The binder covered a surface of 4a-hydroxytetrahydrobiopterin dehydratase, from unclassified Nitrosomonadales, where a helix, a short loop and the exposed edge of a β-strand lie together. All structures and binding outcomes here were predicted by computation, not measured.

Target: MKLNDKDINSALLDLDGWVIDGSRIKKIIPMYNWKGVMMLANAIGHIAERAWHHPDILLSFSSITVFLSTHDVGGISQKDIALAKKIDDLINWDPSKDDGSLEGNPLGSEHRYIAK

Starting design, a 73-residue minibinder: SSRRRYVFELTLSARETEEVSFAELLAEVLAEADRELDAFEAAVGGPADPEVRINRDGDILVATLRLTHEREN

Predicted complex (target, then binder):
């Protein structure tokens, strides 16, 4: 079911950096390098495949842009919001802040690729 | 001075329900990017600026790989 503007704006408050882009919602993810762009794009593809709801995606040398919409309703649905939240969970996971079992990437490491 | 712009472009398309899933097309276009990046950089003599786009046109998935390089002559 297509969401109205009030419901979309309300849902965006619980998301990280997603904005309305015409009939879609959009997030730009800054990245440090192309290796990281390819790795994260595949992870997003995994989530989308498991959800069976797929984004349009633009990969650049230093960014990933994700667009979500629901074609059969001609706009934005709860499917788009739900997938956006899973993408945020993926990106915002900080392994070093869970229970201390994981250290995460060293600061200044060449292996960090999400530029947040 | 004058500027030169070098472009390589590859477009893949497939019907999602019969030929390929989103994840398969993404994997395929990223593999093409890996294969073409080194050759493109060698041919133009400088770094490539890669761009990959995947979008849906109805039930057709369209993936585009674009490599560009600009330099002063």
């Amino acid at each position: 079911m297509k969401l109205n503007d009030k419901d979309i704006n309300s849902a965006l408050l619980d998301l990280d950096g997603w904005v309305i882009d015409g009939s879609r919602i959009k997030k730009i993810i800054p990245m440090y390098n192309w290796k990281g762009v390819m790795m994260l794009a595949n992870a997003i593809g995994h989530i989308a495949e498991r959800a069976w709801h797929h984004p349009d995606i633009l990969l650049s040398f230093s960014s990933i842009t994700v667009f979500l919409s629901t074609h059969d309703v001609g706009g934005i649905s709860q499917k788009d919001i739900a997938l956006a939240k899973k993408i945020d969970d993926l990106i915002n996971w900080d392994p070093s802040k869970d229970d201390g079992s994981l250290e995460g990437n060293p600061l200044g490491s060449e292996h960090r690729y999400i530029a947040k | 001075s004058s500027r030169r712009r070098y472009v390589f472009e590859l477009t893949l398309s497939a019907r999602e329900t019969e030929e390929v899933s989103f994840a398969e097309l993404l994997a395929e276009v990223l593999a093409e990017a890996d294969r073409e990046l080194d050759a493109f950089e060698a041919a133009v003599g400088g770094p490539a600026d890669p761009e990959v786009r995947i979008n849906r046109d109805g039930d057709i998935l369209v993936a585009t790989l674009r490599l560009t390089h600009e330099r002063e002559n």

The binder's second strand paired with that edge, its Val52 and Ile54 making backbone hydrogen bonds to target Leu59 and Ile57. Its first helix laid Phe22, Leu26 and Leu30 along the target helix. Each mutant was made from the best design so far, the parent, and compared with it.

The first mutant combined E16L, L30Q and R56F. Glu16 had hydrogen-bonded to target His54, Leu30 had rested on target Met38, and Arg56 had touched target Asp56 and His71. Computed binding went down sharply. Leu16 only grazed the target, Gln30 stayed on Met38, Phe56 moved onto His54, and contacts with target Glu49 and Pro55 disappeared. Lost hydrogen bonds may have contributed, but no single substitution could be blamed.

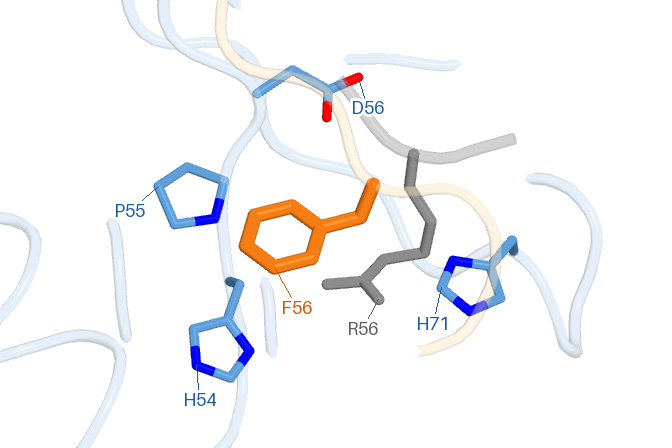
R56F is shown with the old side chain in gray, the new one in orange, and target His54, Pro55, Asp56 and His71 in blue. Dashes in these pictures mark polar contacts in a single prediction; only those that persist from model to model count as bonds in the text.

L30Q was next joined by D49W and N55M, where Asp49 had brushed target Phe61 and Asn55 had lain against target Asp56. The calculation disfavored this mutant. Gln30 added a hydrogen bond to target Asn42, Trp49 settled on Phe61, and Met55 reached target Phe67. These gains did not explain the decline, although putting an amide beside the target's nonpolar Met38 may have been costly.

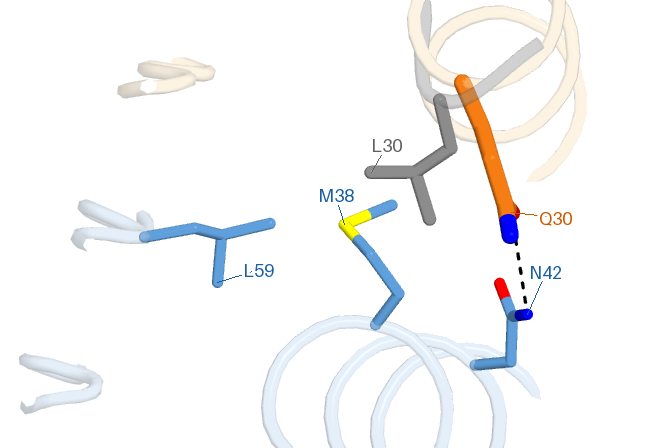
L30Q is shown with target Met38, Asn42 and Leu59.

E51Q neutralized a glutamate lying against target Leu58. Computed binding hardly moved. Glutamine kept the contact, suggesting that the charge mattered little.

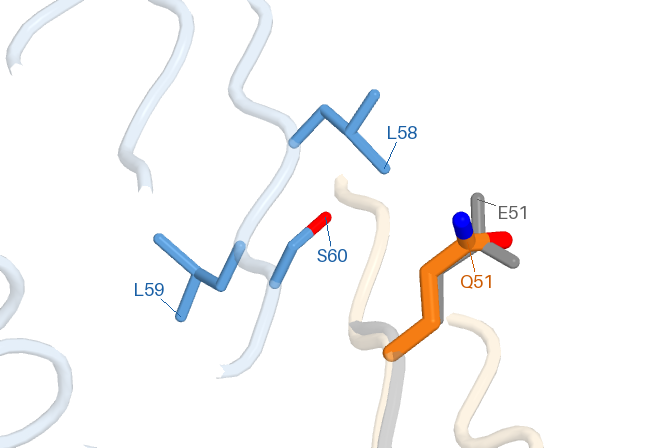
E51Q appears beside target Leu58, Leu59 and Ser60.

F22Y added a hydroxyl to the ring that sat against target Gly45, His54 and Pro55. Computed binding went up, and this mutant became the parent. Tyr22 stayed on His54 and Pro55, met target Ala48, and hydrogen-bonded to the Pro55 backbone. The hydroxyl probably satisfied a loop carbonyl while the ring preserved the aromatic packing.

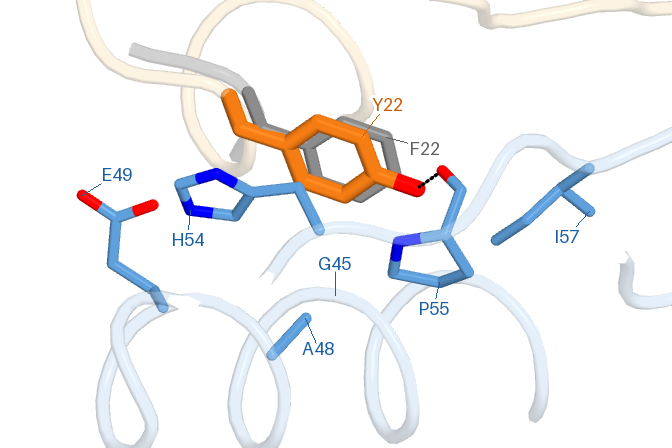
F22Y is shown among target Gly45, Ala48, His54 and Pro55.

R56L replaced an arginine that now hydrogen-bonded to target His54 and, through the backbone, to target Asp56. The calculation was indifferent. Leu56 kept the backbone bond and leaned on His54, apparently trading a polar contact for a comparable nonpolar one.

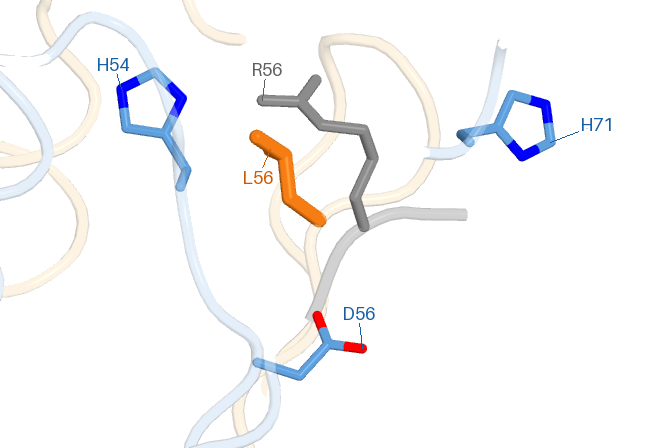
R56L is drawn with target His54, Asp56 and His71.

R56L was then combined with S21G and N55F; Ser21 had skimmed target Glu49, and Asn55 had touched target Asp56. Computed binding stayed about level. Phe55 lay on Asp56 and Leu56 on target His54. Binder Tyr22 gained a backbone hydrogen bond to Glu49 but lost its packing against target Pro55, so gains and losses may have cancelled.

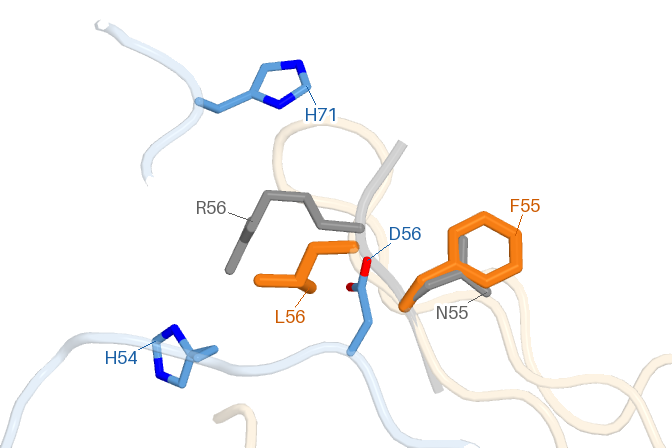
R56L and N55F are shown with target His54, Asp56 and His71.

Another mutant took S21G and R56L with D34Q, at a helix aspartate that had only just reached target Met38. It was favored by the calculation, and all three substitutions passed into the new parent. Binder Gln34 hydrogen-bonded to target Trp34, against which binder Leu37 now rested. Binder Asn55 and Tyr22 gained hydrogen bonds to target Asp56 and Glu49, respectively, although Val52 lost some packing. Better engagement of Trp34 was a plausible reason, but D34Q was never tested alone.

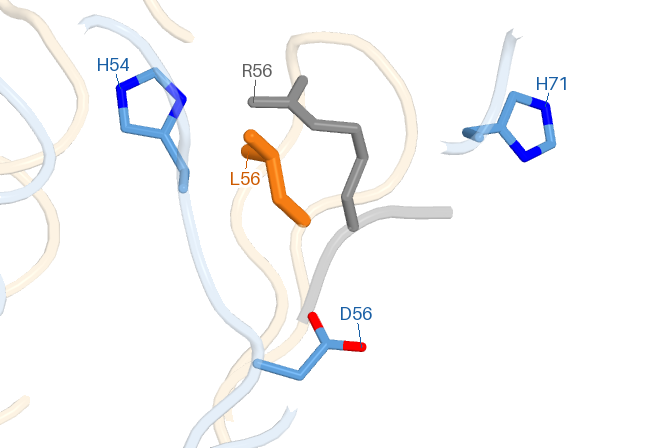
R56L appears near target His54, Asp56 and His71.

T68I altered a third-strand residue with no lasting target contact. Computed binding was essentially unchanged, and the isoleucine likewise stayed clear of the interface.

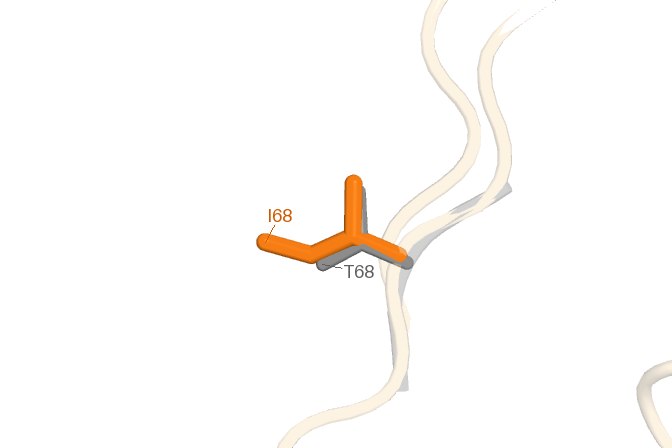
T68I is shown with no target residue close enough to draw.

A23K, V52T and I54Y came together. Ala23 had lain against target Glu49, while Val52 and Ile54 had paired with the target strand. Computed binding fell steeply. The binder could no longer be placed reliably, so there were no new contacts to interpret. Crowding at binder positions 23 and 54, or added polarity at 52, could only be suspected.

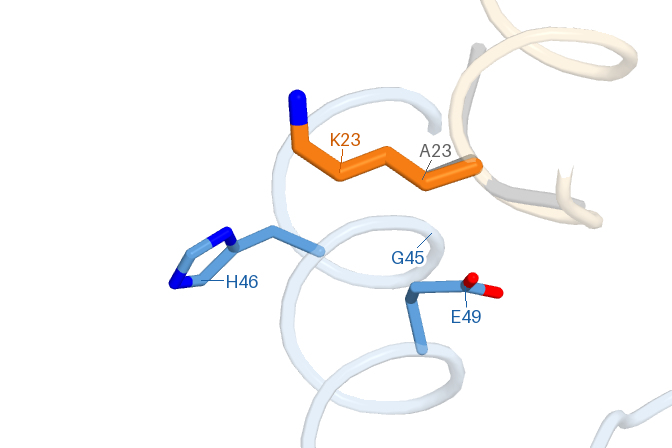
A23K is drawn with target Gly45, His46 and Glu49.

S2N, Y6F and S13A changed residues in and before the binder's first strand, none in regular contact with the target. The calculation showed no preference, presumably because the replacements also lay outside the interface.

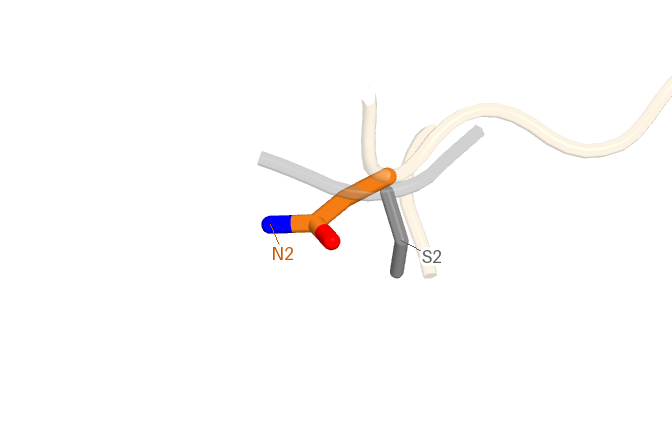
S2N is shown without any target residue nearby.

V20A and E28R, at positions off the interface, accompanied N55F, whose asparagine had hydrogen-bonded to target Asp56. Computed binding held steady. Phe55 touched Asp56 without that bond, and binder Tyr22 lost its bond to target Pro55. New packing against target Ala41 and Leu59 may have compensated.

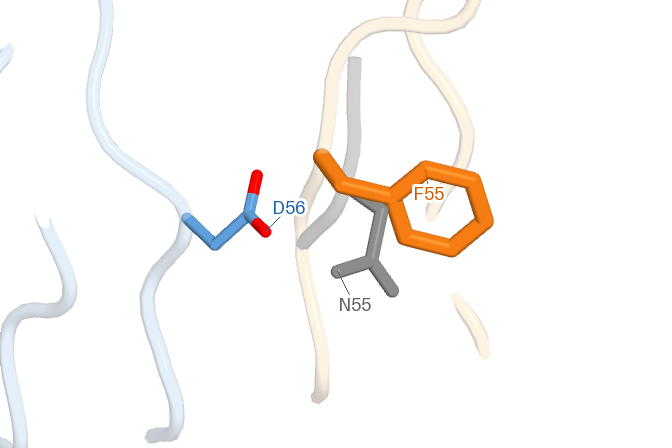
N55F appears beside target Asp56.

V7T, E24D and A63G replaced residues that had made no persistent contact with the target. Computed binding changed little. The new residues stayed out of contact, and extra packing elsewhere, on target Pro55 and Leu59, brought no evident benefit.

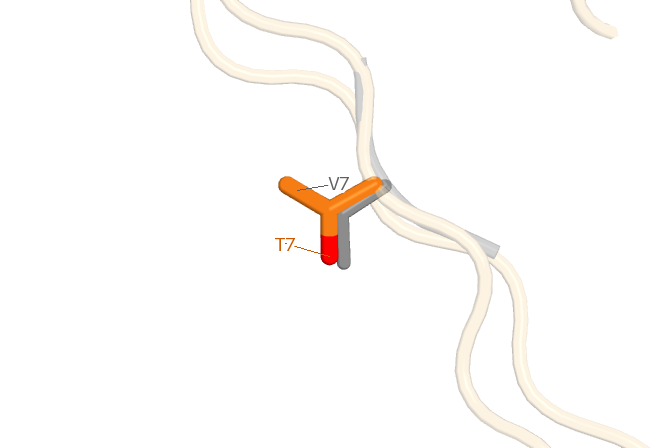
V7T is shown with no target residue in range.

N55F was then made alone, replacing the amide that bonded to target Asp56. Computed binding went down. The ring still lay against Asp56, but the hydrogen bond was gone and binder Leu56 came off target His54. A carboxylate probably suited a polar neighbor better, though the level outcomes of the earlier N55F combinations suggested that the cost depended on context.

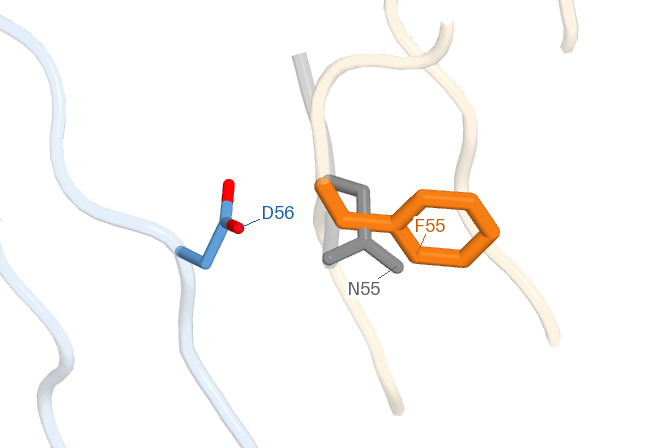
N55F is drawn with target Asp56.

L26W, V52M and I54H involved a leucine that had lightly touched target Ala41, Gly45 and Ile57, along with the strand-pairing valine and isoleucine. The calculation strongly disfavored the combination. The new side chains met target Ala41, Leu59 and Ile57, respectively, and the central pairing survived, but binder Tyr22, Asn55 and Leu56 lost hydrogen bonds to target Pro55 and Asp56. Added bulk in the middle may have levered the binder away from the loop.

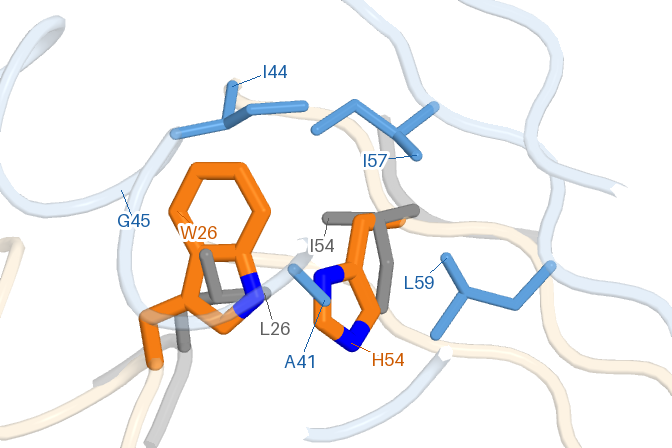
L26W and I54H are shown among target Ala41, Ile44, Gly45, Ile57 and Leu59.

L10K put a charge at a first-strand position that had not engaged the target. Computed binding remained much the same. Lys10 did not engage it either, and added packing elsewhere made no apparent difference.

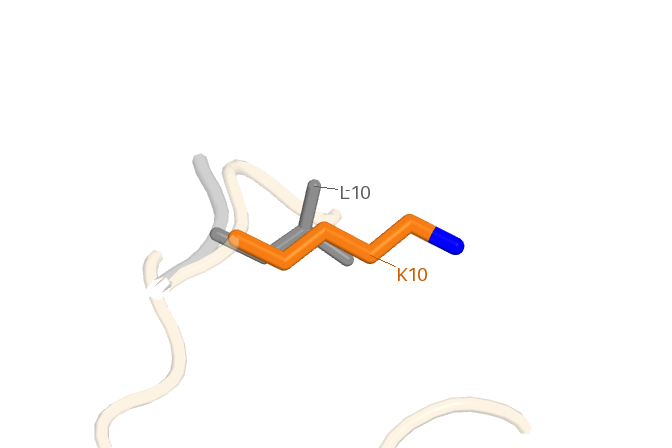
L10K appears with no target residue near enough to include.

Q34W replaced the binder glutamine that hydrogen-bonded to target Trp34. Computed binding dropped. The new indole lay on target Lys35 and Met38 instead, while farther along the binder helix, Tyr22 and Ala23 lost their backbone hydrogen bonds to target Glu49. The large ring may have shifted the whole helix.

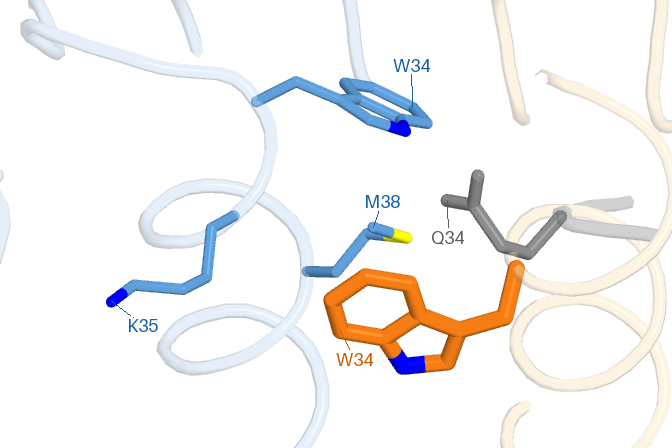
Q34W is shown with target Trp34, Lys35 and Met38.

Q34D, V52I and N55R changed residues that had hydrogen-bonded to target Trp34, Leu59 and Asp56, respectively. The calculation neither favored nor disfavored them. Asp34 still bonded to Trp34, so glutamine was not unique in that role. Ile52 added packing against Trp34 and Leu59, perhaps offsetting Arg55's tenuous contact with Asp56 and the loss of binder Tyr22's bond to target Pro55.

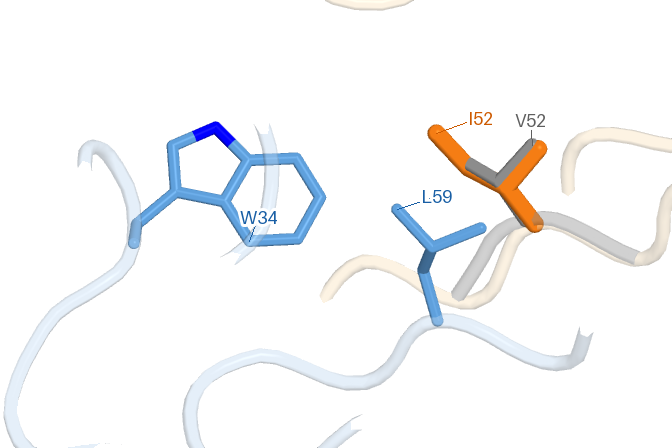
V52I is drawn with target Trp34 and Leu59.

Y22H, P50L and L56F were made together. Tyr22 had spanned the target's helix and loop, Pro50 had rested on target Trp34 and Phe61, and Leu56 on target His54. This mutant was disfavored. Leu50 and Phe56 kept their predecessors' contacts, whereas His22 retained only His54. The shorter ring at position 22 was thus the likeliest cause, though it was not isolated.

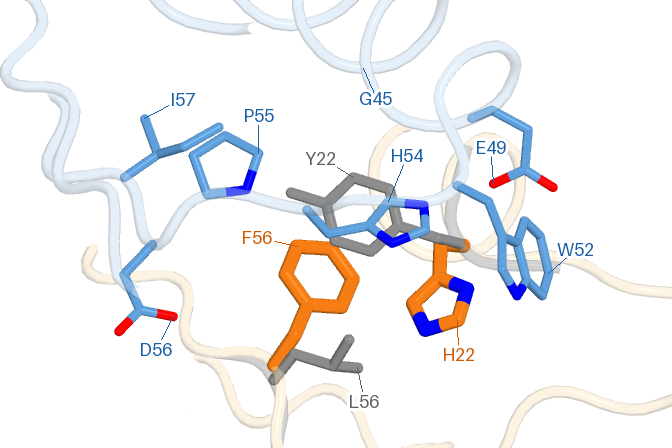
Y22H and L56F are shown with target Gly45, Glu49, His54, Pro55 and Asp56.

The best design overall carried F22Y together with S21G, D34Q and R56L. Its computed binding was above that of the starting design, and its interface was predicted with confidence.

Final design: SSRRRYVFELTLSARETEEVGYAELLAEVLAEAQRELDAFEAAVGGPADPEVRINLDGDILVATLRLTHEREN

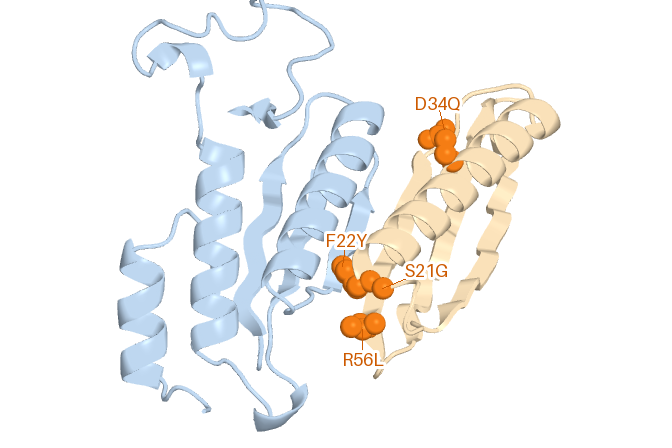
The whole final complex is shown with the target in pale blue, the binder in pale orange, and side chains that differ from the start as orange spheres.

Taken together, the predictions favored a binder that paired with the target's strand edge while holding the neighboring loop and helix. The clearest preference was for tyrosine at binder position 22, with its ring against target Gly45, Ala48 and His54 and a hydrogen bond to the Pro55 backbone. Along the binder helix, the favored design had a small Ala23 at target Glu49, an aliphatic Leu30 on target Met38, and a modest polar side chain at 34 that joined Leu37 at target Trp34. Along the binder strand, it had Pro50 against target Trp34 and Phe61, β-branched nonpolar residues at 52 and 54, and asparagine at 55 facing target Asp56. Binder position 56 accepted leucine or arginine, and 51 glutamate or glutamine.

The predictions argued against tryptophan at binder position 34 and a lone phenylalanine substitution at 55. On the weaker evidence of combined substitutions, they also argued against histidine at 22, glutamine at 30, and bulkier residues at 23, 26 or 54. Substitutions away from the interface left computed binding about where it was.